Interviewer: What surface does this nanobody cover?

Designer: A largely hydrophobic helical patch and its neighbouring loops on the sulfate transporter/antisigma-factor antagonist STAS from Chrysiogenaceae. All the structures and binding outcomes we discuss are computed, not measured.

Interviewer: The target sequence is: MSSPNQHSVETIDDVVVVTIGEDLNNPRSNMAFNDFLKEVYREHNPRKLLLSFEKVVFIDSSGIKEIILAHRHQQNVKGQLACAQLSTALLDLFKMVRLDKVFKIFPSRGEALEALREMP

The starting nanobody is: QVQLVESGGGLVQAGGSLRLSCAASGSDSLLLLTGWYRQAPGKQRELVAAILLDLLKFYADSVKGRFTISRDNAKNTVYLQMNSLKPGDTAVYYCNLFTVLYGEEDNYWGQGTQVTVSS

Here is the predicted structure of the unmutated complex.
């Protein structure tokens, strides 16, 4: 029986969408997310990457580091990254640490997908 | 539980330089956002510079090109190099640390260090 609520990946048009399936709030979950993203990079080589936070309630400092590293990866391949569906609390945390100045953040998946389609 | 100790303030003539240090002790957790705020008499405390982890740096417009924030993870210390100082930089400078562990947000302030820039 596979473990439910793990991370998932799907492709919608030219956008690779990763749904983060658990909180990023301890060493195990943060490592698992890092490992998952490495597989996404290898198998999908996304030029447009969307991270969905719809299932994320808590994120710690190390989890935030993983999100920043995903941003750097997309910059290194001259691609795009967006984040979507952050809870009010998580969005407030991102603003507190100034990540709203770094990431493209959208309230909904649909808005994020529309914005990413309009990019090169 | 976390203690922040600022040092490096003082009196300097306009055009001079100072280097502020903020040493963090008593923390096992990853420092998320660390930085410097300043407050002049009768004014609100304002952000001067911040460093997110050791990856991203942010500066107030008034100090860009003159101030540089840096971090030494081995010493758990954040530095603010202040060059080309102006009388308007006169203020008490406060070190600030923000972190999140297990969903708990922690925000710590240092005692402040005075910087005085004379003409």
């Amino acid at each position: 029986m596979s473990s439910p609520n793990q991370h998932s990946v799907e492709t919608i048009d030219d956008v690779v969408v990763v749904t983060i399936g658990e909180d990023l709030n301890n060493p195990r979950s943060n490592m698992a997310f890092n490992d998952f993203l490495k597989e996404v990079y290898r198998e999908h080589n996304p030029r447009k990457l969307l991270l969905s936070f719809e299932k994320v309630v808590f994120i710690d400092s190390s989890g935030i580091k993983e999100i920043i590293l995903a941003h750097r990866h997309q910059q290194n391949v001259k691609g795009q990254l967006a984040c979507a569906q952050l809870s009010t609390a998580l969005l407030d945390l991102f603003k507190m640490v100034r990540l709203d100045k770094v990431f493209k953040i959208f309230p909904s998946r649909g808005e994020a997908l529309e914005a990413l389609r309009e990019m090169p | 539980q976390v203690q922040l100790v600022e040092s490096g303030g003082g009196l300097v003539q306009a055009g001079g330089s100072l280097r502020l240090s903020c040493a963090a002790s008593g923390s096992d957790s990853l420092l998320l956002l660390t930085g410097w705020y300043r407050q002049a008499p009768g004014k609100q405390r304002e952000l001067v510079a911040a460093i997110l982890l050791d990856l991203l740096k942010f500066y107030a417009d008034s100090v860009k090109g003159r101030f540089t924030i840096s971090r030494d993870n081995a010493k758990n210390t954040v530095y603010l190099q202040m060059n080309s100082l102006k009388p308007g930089d006169t203020a008490v400078y406060y070190c600030n640390l923000f972190t999140v562990l297990y969903g708990e947000e922690d925000n710590y302030w240092g005692q402040g260090t005075q910087v005085t820039v004379s003409s």

Numbering is sequential along each chain. In the first round, is complex formation favoured or disfavoured by L32Y/V100A?

Designer: Strongly disfavoured, the predictions say. In CDR1, L32 rests against the target's S61, I64 and V97. In CDR3, V100 touches target D60 and L93 and hydrogen-bonds through its backbone to S61. The variant has no reliable placement. Tyrosine may be too bulky or alanine too small, but their effects can't be separated.

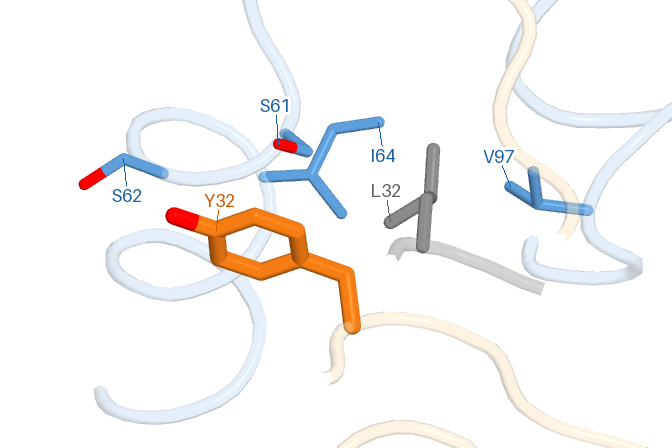
L32Y is shown with target S61, S62, I64 and V97, the old side chain gray, the new one orange and the target's residues blue. Only one of the repeated predictions is pictured each time, with dashes for its possible hydrogen bonds; the description keeps to bonds found in a majority of the models.

Interviewer: Would I regret ordering L52F/L53I?

Designer: Probably; predicted binding gets far worse. In the parent, our best design so far, CDR2's L52 meets target I68 and L99, and L53 meets target K65. The variant's pose is uncertain. Both replacements are hydrophobic, which suggests that shape matters too.

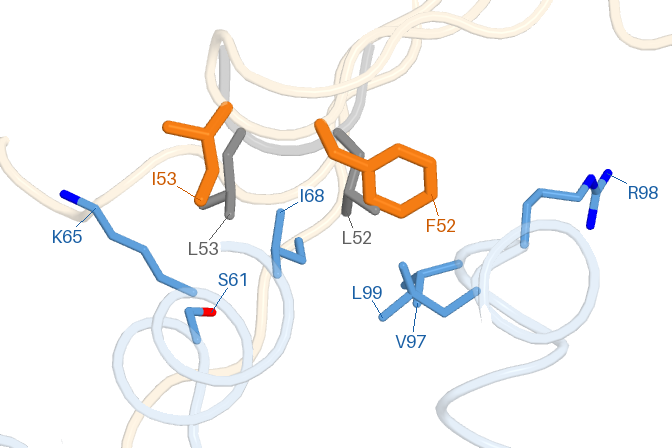
L52F/L53I is shown with target S61, K65, I68, V97, R98 and L99.

Interviewer: Is L33V/L56Q worth pursuing?

Designer: No, it is expected to bind much worse. L33 in CDR1 covers target V97, and L56 in CDR2 covers target V102. Shortening one and making the other polar could weaken that cover, though there is no dependable structure to check.

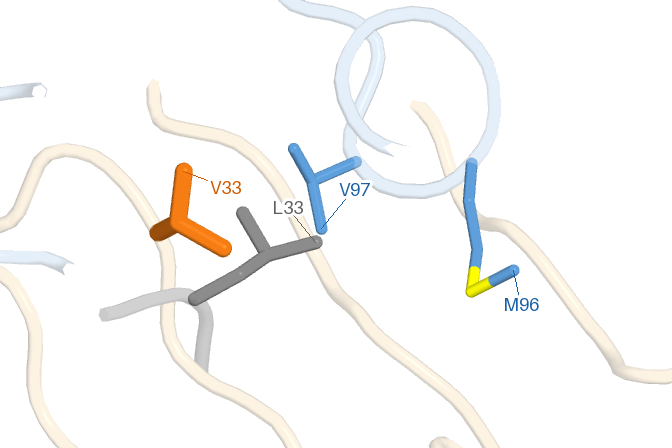
L33V appears beside target M96 and V97.

Interviewer: Is the binder improved by F58Q/T99E?

Designer: It appears not; modelled binding worsens sharply. The binder's F58, in CDR2, lies against target R98 and V102, while T99 in CDR3 hydrogen-bonds to target S61. The new contacts are unresolved, so the cost could come from removing the ring, adding a charge, or both.

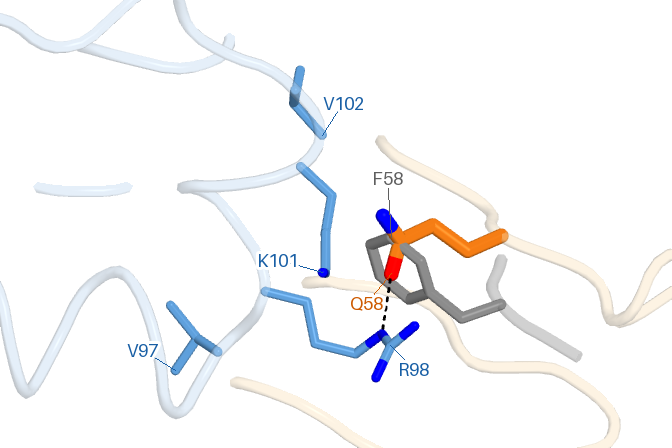
F58Q is drawn with target V97, R98, K101 and V102.

Interviewer: How does F58E/V100Q compare with the parent?

Designer: It probably underperforms by a wide margin. Polar groups replace both the ring beside target R98 and V102 and the valine beside target D60 and L93. No convincing pose emerges. Any attraction between glutamate and R98 seems insufficient to compensate.

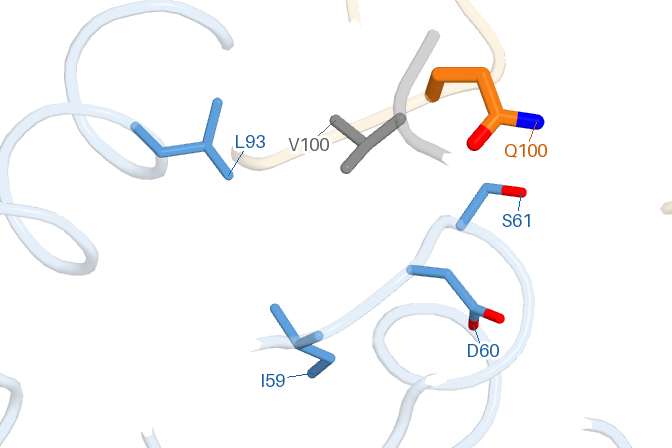
V100Q is shown with target I59, D60, S61 and L93.

Interviewer: What does L30W/L52N do to the bound state?

Designer: It is predicted to be greatly destabilised. L30 in CDR1 touches target S61 and S62, where tryptophan might crowd, and asparagine may suit target I68 and L99 poorly. Without a trustworthy pose, both remain guesses.

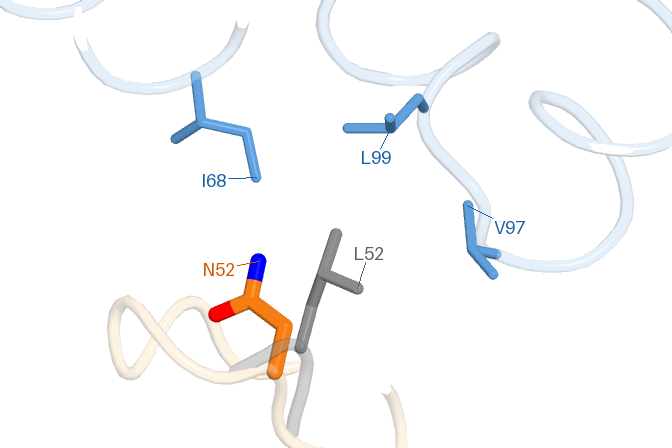
L52N is laid onto the parent's pose beside target I68, V97 and L99.

Interviewer: Is complex formation favoured by F58T/G103S?

Designer: It is disfavoured in the predictions. Threonine only grazes target R98 and loses the ring's contact with V102. In CDR3, S103 reaches the target's own F58, whereas glycine has no steady partner. The lost aromatic packing plausibly outweighs that gain.

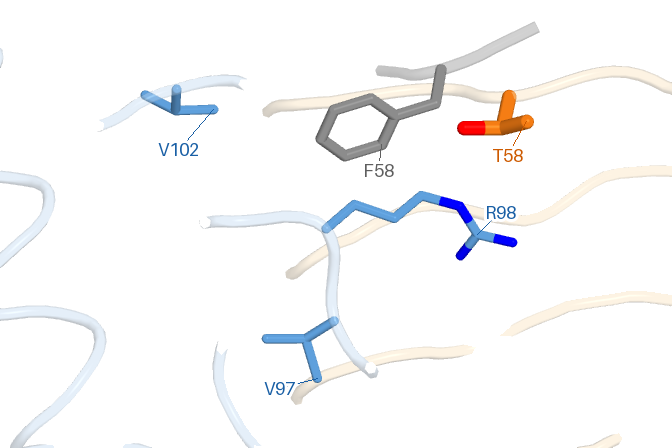
F58T appears with target V97, R98 and V102.

Interviewer: Is L52K/G103R an order I'd regret?

Designer: Probably; computed binding falls steeply. Lysine brings a charge to where leucine meets target I68 and L99, and arginine adds bulk at a glycine with no steady contact. Burying charge is usually costly, but the complex is too uncertain to confirm that cause.

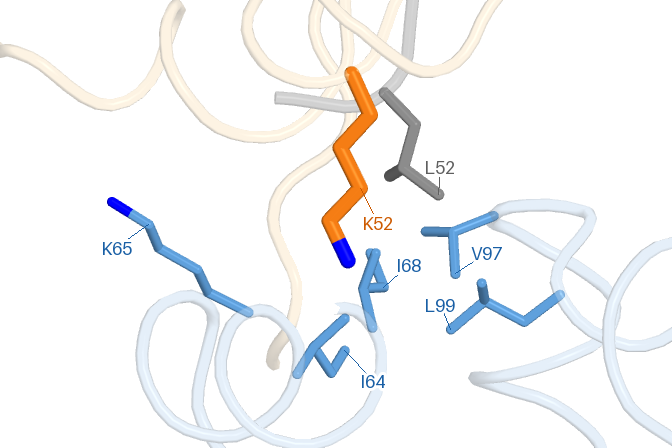
L52K is laid onto the parent's pose among target I64, K65, I68, V97 and L99.

Interviewer: Is E105Q/D106R worth pursuing?

Designer: Yes, it is predicted to bind better and becomes the parent. In CDR3, E105 only brushes target L93, whereas Q105 settles against it, perhaps because a neutral amide is easier to place beside leucine. Position 106 has no steady contact before or after, but its charge reversal may contribute.

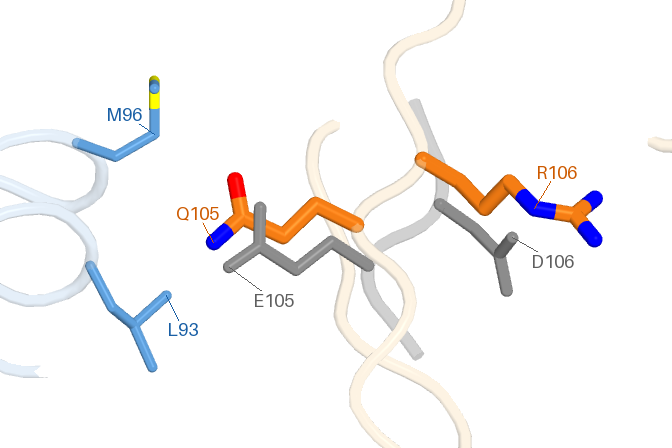
E105Q/D106R is shown with target L93 and M96.

Interviewer: Does L56I improve this binder?

Designer: It appears so in the predictions, and the mutation is kept. In this parent, L56 touches target I68 and V102; isoleucine retains only V102. Elsewhere, the binder's V100 gains a backbone hydrogen bond to target S61, and L52 loses target V97. The different branching may reseat CDR2, but the contacts don't clearly explain the gain.

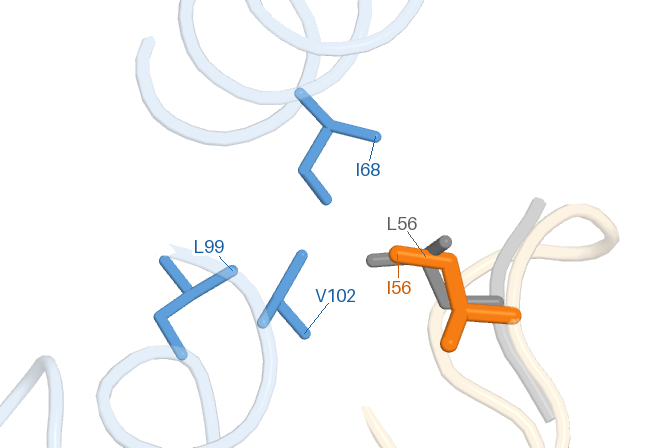
L56I is drawn with target I68, L99 and V102.

Interviewer: Evaluate L30G/L33Q against the parent.

Designer: It probably outperforms it, and both mutations carry forward. Glycine only skims target S61, where leucine packed, while Q33 keeps the contact with target V97. CDR2 engages more: L52 regains target V97, L53 reaches target I64, and L55's backbone hydrogen-bonds to target R72. T99 and V100 lose hydrogen bonding to target S61. A trimmer CDR1 may let CDR2 settle closer, though neither mutation is isolated.

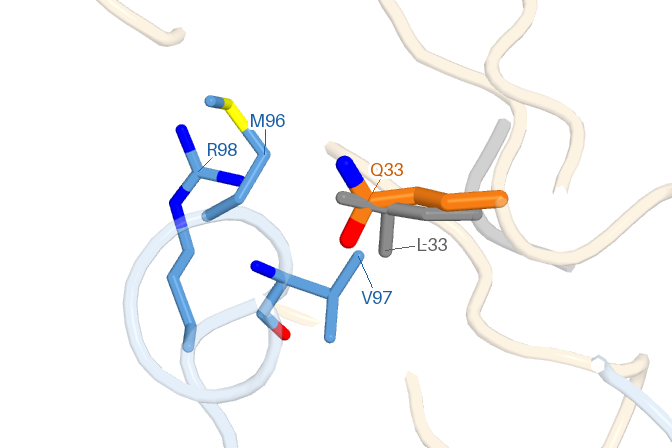
L33Q appears with target M96, V97 and R98.

Interviewer: How does D28I/Y102G affect the bound state?

Designer: It is stabilised, as modelled, and this becomes the parent. Position 28 in CDR1 has no lasting contact either way. Nor does Y102 in CDR3, but G102 lightly touches target N25 and D60. Glycine might ease the loop's turn; such faint contacts explain little.

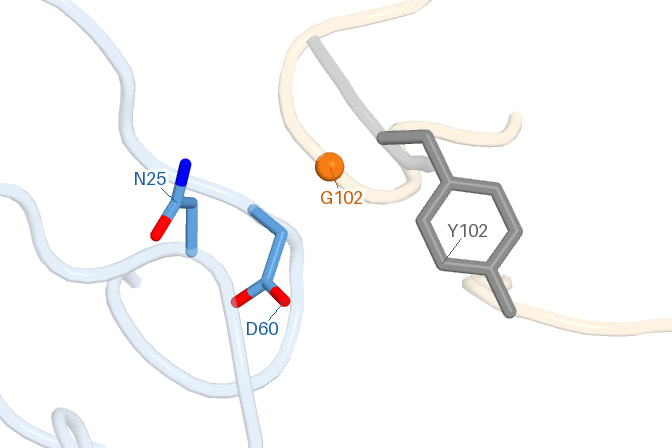
Y102G is shown beside target N25 and D60.

Interviewer: Is complex formation favoured by L52F alone?

Designer: It is predicted to be strongly disfavoured. Phenylalanine keeps leucine's contacts with target I68, V97 and L99 and adds I64, but the binder's F58 loses target V102. The ring may be too large, prising its neighbour away despite touching more itself.

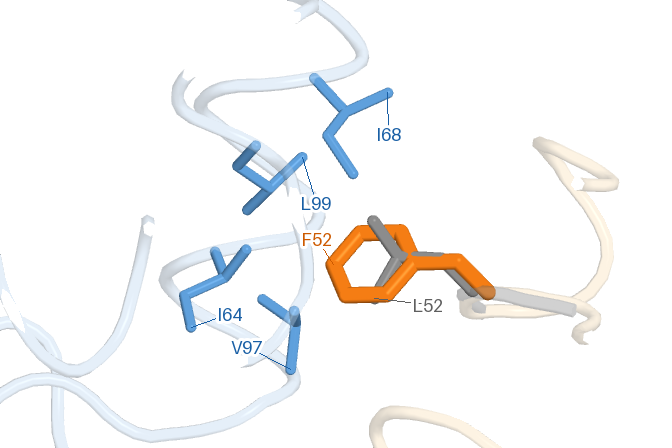
L52F is drawn among target I64, I68, V97 and L99.

Interviewer: Would I regret ordering L32E/L53G?

Designer: Probably; expected binding is far weaker. Position 32 lets go of target S61, I64 and V97, and position 53 of target I64 and K65. The binder's L31 picks up target S61, but backbone hydrogen bonds from G30 to target S61 and L55 to target R72 disappear. A carboxylate and a glycine presumably cover this nonpolar surface poorly.

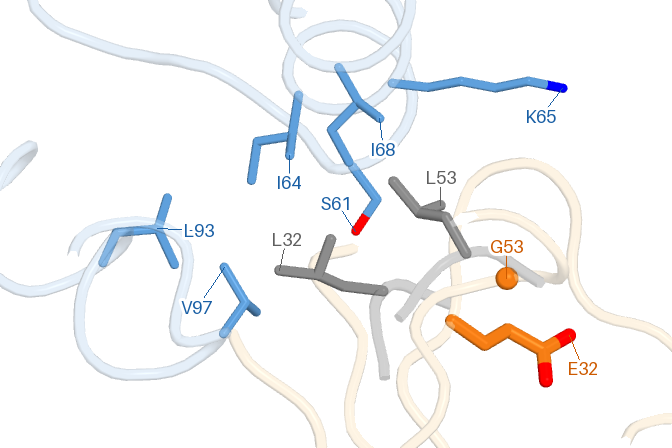
L32E/L53G is shown with target S61, I64, K65, I68, L93 and V97.

Interviewer: Is L101T/G103N worth pursuing?

Designer: Not for binding, which is predicted to be about unchanged, so the parent stays. In CDR3, either residue at 101 just grazes target D60. N103 rests on target F58, replacing glycine's light touches on F58, I59 and D60, which looks like an even trade.

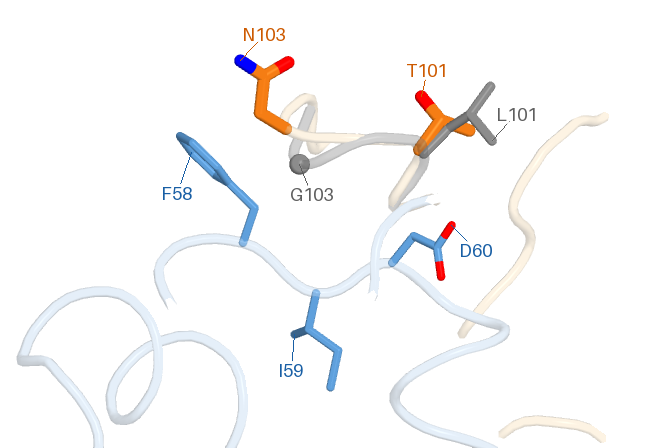
L101T/G103N appears with target F58, I59 and D60.

Interviewer: Is the binder improved by L55N/G103N?

Designer: It appears not; computed binding hardly changes, and neither mutation is kept. N55 gives up leucine's packing against target I68 and R72 and the backbone bond to R72. However, the binder's D54 now touches I68 and forms a salt bridge with R72, L53 shifts from target I64 to I68, and N103 meets target F58 and hydrogen-bonds to N25. Gains and losses may cancel.

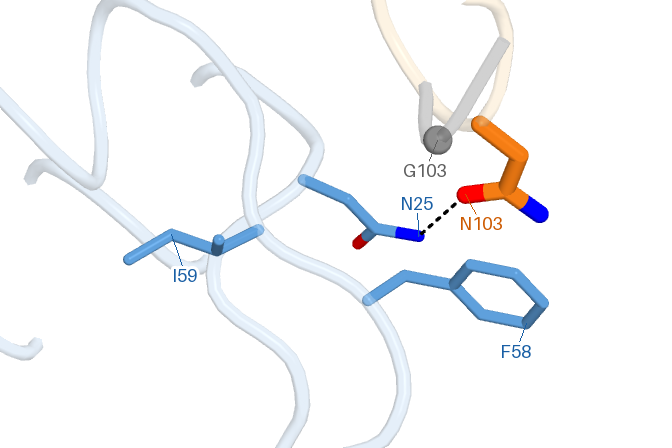
G103N is drawn with target N25, F58 and I59.

Interviewer: How does L52F/G103R compare with the parent?

Designer: It probably underperforms badly. F52 holds target V97 but loses leucine's contacts with I68 and L99. R103 lies against target F58, which glycine only brushes, and V100 gains a backbone hydrogen bond to target S61. Since L52F is so costly alone, it is the likelier cause.

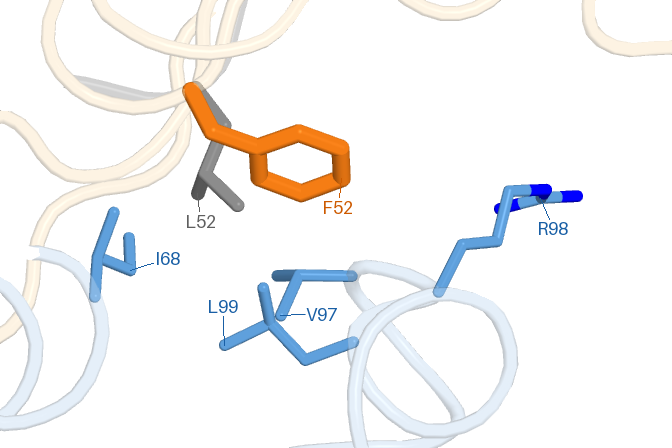
L52F is shown with target I68, V97, R98 and L99.

Interviewer: Which design is best overall?

Designer: The one carrying D28I/L30G/L33Q/L56I/Y102G/E105Q/D106R. It has a confidently modelled interface and is predicted to bind far better than the start.

Its sequence is: QVQLVESGGGLVQAGGSLRLSCAASGSISGLLQTGWYRQAPGKQRELVAAILLDLIKFYADSVKGRFTISRDNAKNTVYLQMNSLKPGDTAVYYCNLFTVLGGEQRNYWGQGTQVTVSS

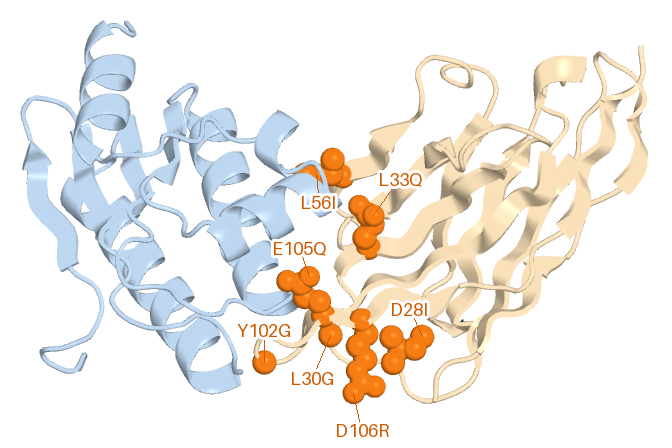
The final complex has the target in pale blue and the binder in pale orange, with side chains that differ from the start as orange spheres.

Interviewer: What does this target want from a binder?

Designer: The predictions favour well-fitted hydrophobic side chains over its helices. That means leucine at 32 against target I64 and V97, at 52 against target I68, V97 and L99, and at 53 against target I64 and K65. Isoleucine is preferred to leucine at 56, beside target I68 and V102. The binder's F58 covers target R98 and V102, and its F98, never varied, covers target L93, M96 and V97. The backbones of G30 and V100 hydrogen-bond to target S61.

Around that core, they favour glycine at 30 and 102 and glutamine at 33 and 105, though each comes from a paired change. Positions 55, 101 and 103 accept small polar residues in the combinations tried.

Avoid phenylalanine at 52. On the less direct evidence of paired mutations, also avoid polar or charged residues at binder positions 52 and 58, and keep L32 and V100.